Interviewer: The target is flagellar protein FliT from Methylophaga sp.

Target sequence: MLVNKNEKLTALQQVLQMTLDMEQSTQSELWDNVLTLEQQRKVLLDKVFPIETFDAELSTLIEQIRDLNNLIEAQCSKVKGELQKELTEMNRNKRAMNAYLMP

Starting binder: MKKNESEFEFEFSFEGSIKKKLAEKLLAIVKLQKSLLKTSPSIEDGKGVLSEEEIKKFESLKKLMDELYELLEDIEED

This is the structural model for those sequences.
Amino acid sequence: MLVNKNEKLTALQQVLQMTLDMEQSTQSELWDNVLTLEQQRKVLLDKVFPIETFDAELSTLIEQIRDLNNLIEAQCSKVKGELQKELTEMNRNKRAMNAYLMP
Amino acid sequence: MKKNESEFEFEFSFEGSIKKKLAEKLLAIVKLQKSLLKTSPSIEDGKGVLSEEEIKKFESLKKLMDELYELLEDIEED
Repeated sequence: MLVNKNEKLTALQQVLQMTLDMEQSTQSELWDNVLTLEQQRKVLLDKVFPIETFDAELSTLIEQIRDLNNLIEAQCSKVKGELQKELTEMNRNKRAMNAYLMP
Repeated sequence: MKKNESEFEFEFSFEGSIKKKLAEKLLAIVKLQKSLLKTSPSIEDGKGVLSEEEIKKFESLKKLMDELYELLEDIEED
């Protein structure tokens, strides 16, 4: 969908605010909120892209969103690793306990 | 054979609740990671094309997501 430049700027400013809220929500472990915001901002991003002509305002907003996306992805990877470790440890502890209690 | 039903029921009620909460949180994060991979190319170049490494990451996340859905179904019993 094509929109004029002022509409693209307005949409990217909205995406930036959503992305800030997403990053804050990852710190509070509100993962369903993050996913909801991601789905909502994707609708706006689909209307903005492709961008044929960049200027300083568009480029600055995109870079800020990209930097926040990197922070969000880093937090995802960290918490994913922690949760996978916990699930693995739970399975190991159950197996060890069952072997001990059932001679 | 079902001779361990009382022990199985005790372990299922306690461990199943904890596993369910962890699996649900992990599923939400994996869904988010998968979505972010598709959003990231749009932001970087405006083209939306995934590299070979990004495709491998996407497929790995999808596989983990499928495994988590199966785990949650097993915890819910039937």

Designer: Every structure and binding effect here is predicted; none of these binders has been made or tested.

Interviewer: The first design has L32I and I43L. Binder L32 packs on target W31, V34, L35, E38 and C76, and binder I43 on target L45 and R66. True or false: predicted binding weakens.

Designer: False; it improves, making this the parent. I32 keeps all but E38, while L43 meets target F49, I62, I65 and R66. Leucine may fit that largely hydrophobic patch better, though neither substitution is isolated.

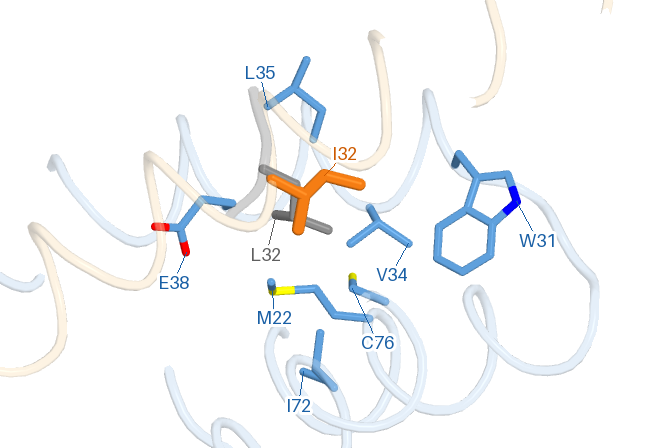
L32I near target W31, V34 and L35, with the old side chain gray, the new orange and target residues blue. The close-ups each come from a single predicted structure, whose polar contacts are dashed; the discussion ignores those that don't recur across predictions.

Interviewer: Next, L22K and L36I. L22 touches target E86 and L87; L36 touches target I72 and E73. Is this a stronger binder?

Designer: No, about equivalent in prediction, so the parent stays. K22 forms a salt bridge with target E86 and I36 shifts to target N69, but binder I32 loses contacts. Gains and losses may cancel.

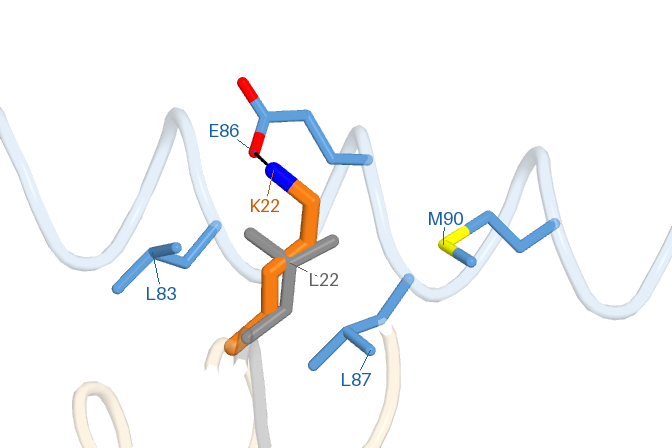
L22K beside target L83, E86, L87 and M90.

Interviewer: Suppose I introduce I29F, L43Y and E67F. I29 sits against target W31, C76 and V79, L43 occupies its patch, and E67 has no steady contact. What happens?

Designer: Predicted binding drops sharply. F29 adds target K80 and L83, and F67 grazes target N91, but Y43 leaves the patch and binder K25 loses its salt bridge to target E29. The rings may be too bulky.

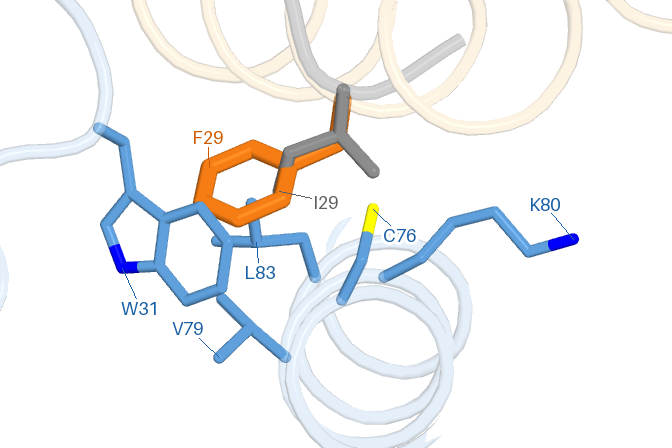
I29F among target W31, C76, V79, K80 and L83.

Interviewer: Take E15Q, Q33F and E70R. E15 touches target M90, Q33 hydrogen-bonds to target E73, S77 and K80, and E70 has no stable partner. The effect?

Designer: Negative, by prediction. Q15 only brushes M90, and R70 finds no partner. F33 rests on the same polar trio but cannot hydrogen-bond through its ring, a plausible cost.

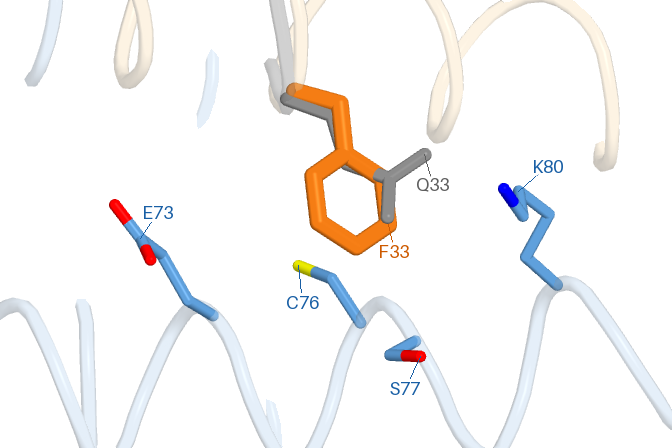
Q33F beside target E73, S77 and K80.

Interviewer: Gain, loss or no change from I32L and S42I? I32 lies against target W31, V34, L35 and C76; S42 grazes target F49.

Designer: Essentially no predicted change. L32 regains target E38, and I42 packs on target K42 and F49. Position 32 seems to accept either isomer, hinting that I43L drives the earlier gain.

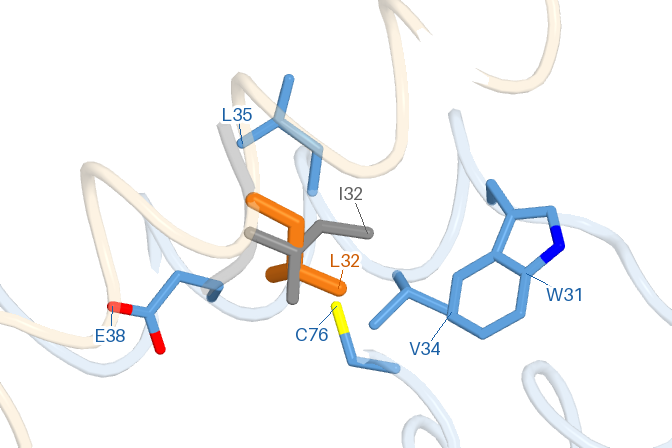
I32L among target W31, V34, L35, E38 and C76.

Interviewer: Now K25D and L26N. K25 pairs with target E29 and touches W31 and L83; L26 covers target K80, L83 and Q84. True or false: binding suffers.

Designer: True, in the model. D25 keeps only W31, and N26 only L83. Short polar side chains probably cover this surface poorly, and aspartate cannot pair with E29.

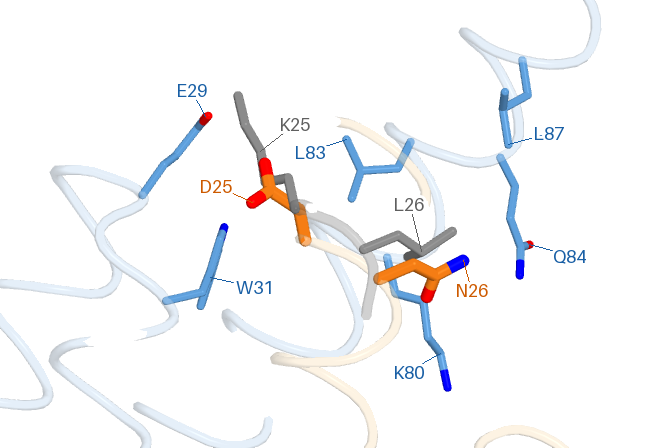
K25D and L26N near target E29, W31, K80, L83 and Q84.

Interviewer: E15 contacts target M90, and E44 skims target R66. Do E15Q and E44Q make a stronger binder?

Designer: No, the prediction is about level. Both glutamines touch those partners only lightly, so neither charge seems important. That points away from E15Q as the cause of the earlier loss.

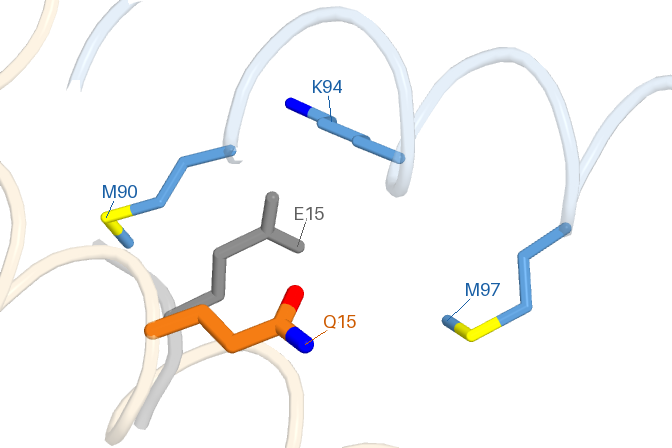
E15Q near target M90, K94 and M97.

Interviewer: K19 touches target M90 and hydrogen-bonds to N91, Q33 bonds to its polar trio, and L43 sits in its patch. What happens with K19W, Q33K and L43M?

Designer: Predicted binding falls steeply, with no reliable pose to inspect. K33 might repel target K80, but the substitutions cannot be separated.

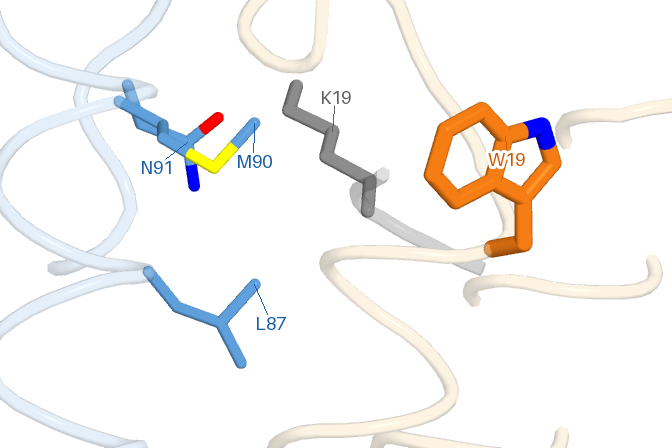
K19W near target L87, M90 and N91, with the variant laid onto the parent's pose.

Interviewer: What is the effect of L22I and E70R? L22 rests on target E86 and L87, while E70 lacks a steady contact.

Designer: Neutral, as modelled. I22 packs on target L83 and L87, and R70 stays unengaged. Binder K25 loses its salt bridge, suggesting that pairing is dispensable.

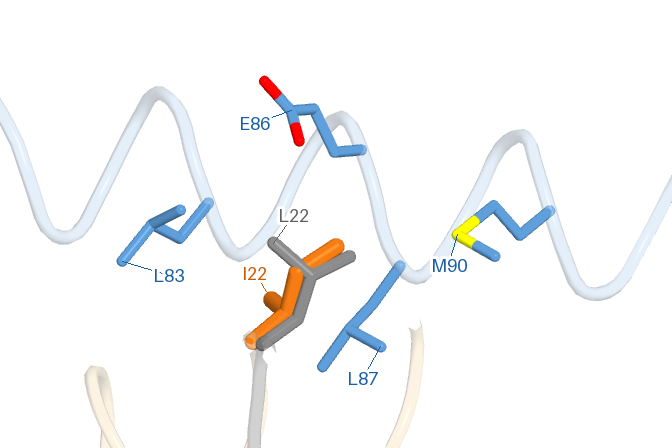
L22I beside target L83, E86, L87 and M90.

Interviewer: Consider Q33E, L36A and S40G. Q33 bonds to target E73, S77 and K80, L36 touches target I72 and E73, and S40 has no regular partner. Gain, loss or no change?

Designer: A predicted gain, and this becomes the parent. E33 forms a salt bridge with K80, A36 makes a backbone hydrogen bond to target N69, and G40 grazes N69. Binder I29 and V30 also reach K80. Charge pairing and smaller side chains may together seat the helix better.

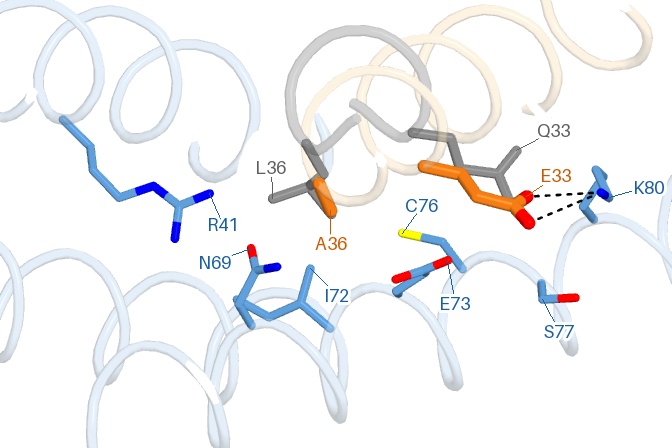
Q33E and L36A near target N69, I72, E73, S77 and K80.

Interviewer: Then A36I, G46P and L61A. A36 meets target N69 and E73, G46 brushes target F49, and L61, in the second helix, touches target K80. True or false: binding weakens.

Designer: True, by a large predicted margin. I36 packs on target N69 and I72 without the backbone bond, while P46 and A61 lose contact. Isoleucine at 36 is tolerated in an earlier design, so the loop proline or lost leucine may matter more.

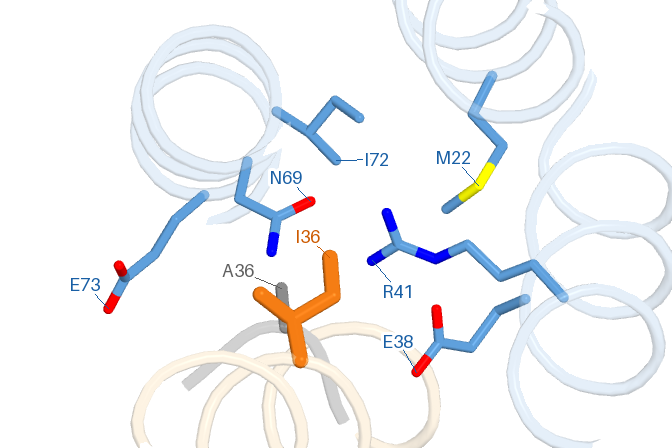
A36I near target N69, I72 and E73.

Interviewer: L22 now touches target L83, E86 and L87, L37 touches target E73, and L43 target L45, I65 and R66. Is a design with L22I, L37F and L43F stronger?

Designer: No, it is predicted to be much weaker. I22 keeps its partners, but F37 hardly reaches E73 and F43 disengages. As with tyrosine, a ring at 43 seems to fit poorly.

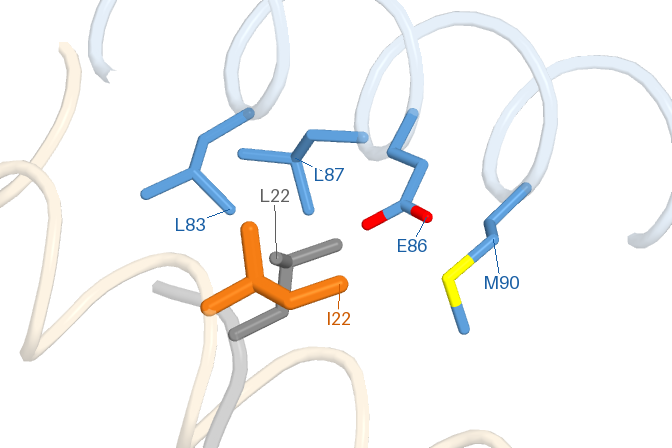
L22I against target L83, E86 and L87.

Interviewer: What happens with L37V and L68V? L37 lies on target E73, and L68 just reaches target L87.

Designer: Modelled binding decreases. V37 keeps E73, V68 loses contact, and binder K19 and L22 shed partners. The local contacts explain little; valine's weaker helix preference may contribute.

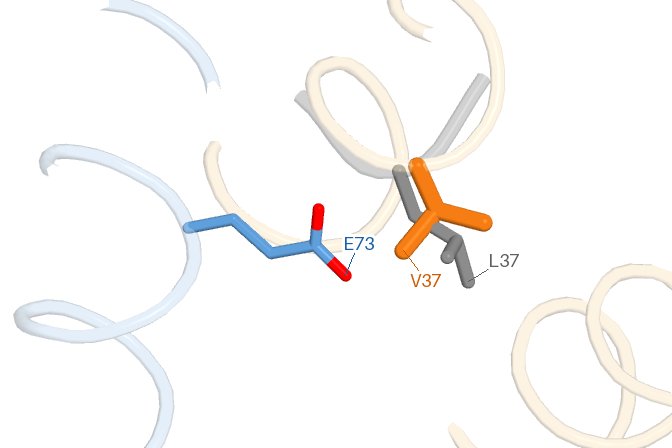
L37V beside target E73.

Interviewer: I29 packs on target W31, C76, V79 and K80, and L71 on target L87. The effect of I29Y and L71F?

Designer: Strongly negative in the prediction, with no trustworthy pose. Crowding is plausible, since both designs with a ring at 29 fare badly, though neither isolates it.

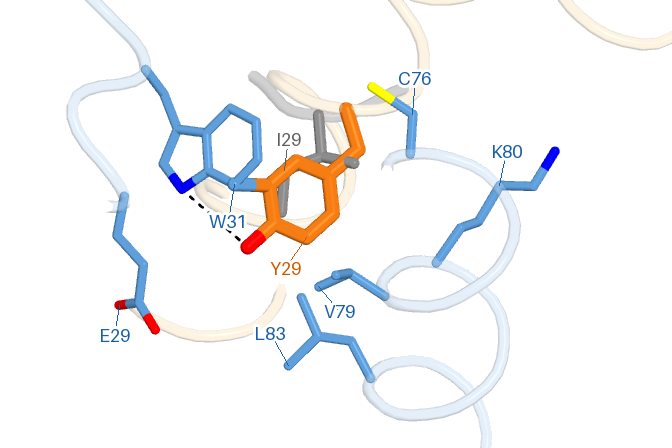
I29Y near target W31, C76, V79 and K80.

Interviewer: K19 contacts target L87, M90 and N91, close to like-charged K94; E33 pairs with target K80. Gain, loss or no change from K19L and E33R?

Designer: A large predicted loss, and the binder docks differently. L19 lands on target N69, I72 and E73, while R33 pairs with target E86. Reversing the charge facing K80 may disfavor the original placement.

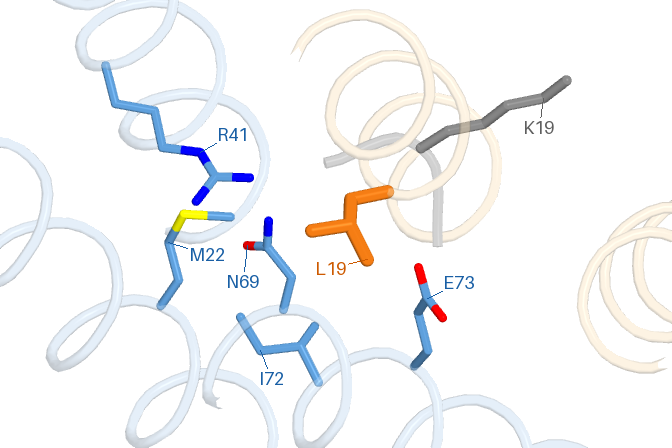
K19L near target N69, I72 and E73, with the old binder laid onto the new pose.

Interviewer: Take K25M, I32M and L43V. K25 touches target W31 and L83, I32 target W31, V34, L35 and C76, and L43 target L45, I65 and R66. True or false: binding declines.

Designer: True; the predicted decline is severe, and no dependable pose emerges. Side-chain shape may matter beyond hydrophobicity, but no single cause is identifiable.

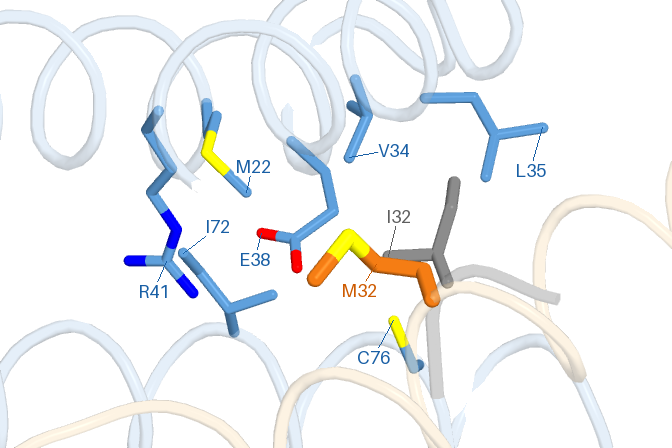
I32M near target V34, L35, I72 and C76.

Interviewer: Which design is best overall?

Designer: The one carrying L32I, Q33E, L36A, S40G and I43L, predicted to bind far better than the start.

Final sequence: MKKNESEFEFEFSFEGSIKKKLAEKLLAIVKIEKSALKTGPSLEDGKGVLSEEEIKKFESLKKLMDELYELLEDIEED

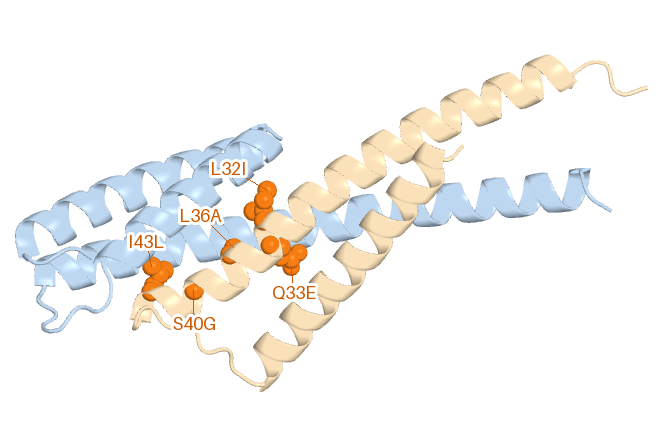
The final complex, with the target pale blue, the binder pale orange and the substituted side chains as orange spheres.

Interviewer: What does this target want from a binder?

Designer: The predictions favor a long helix with branched aliphatic side chains: isoleucine at 29 and isoleucine or leucine at 32 around target W31 and C76, leucine at 26 against target L83, and leucine at 43 by target I65 and R66. They favor glutamate at 33 facing target K80, together with small residues at 36 and 40 near target N69. Keep binder K19 by target N91, K25 on target W31, and the second helix's leucines. Binder positions 15, 22, 44 and 70 appear more forgiving.

The warnings all come from combined substitutions: avoid rings at 29, 33 and 43, positive charge at 33, and short polar residues at 25 and 26.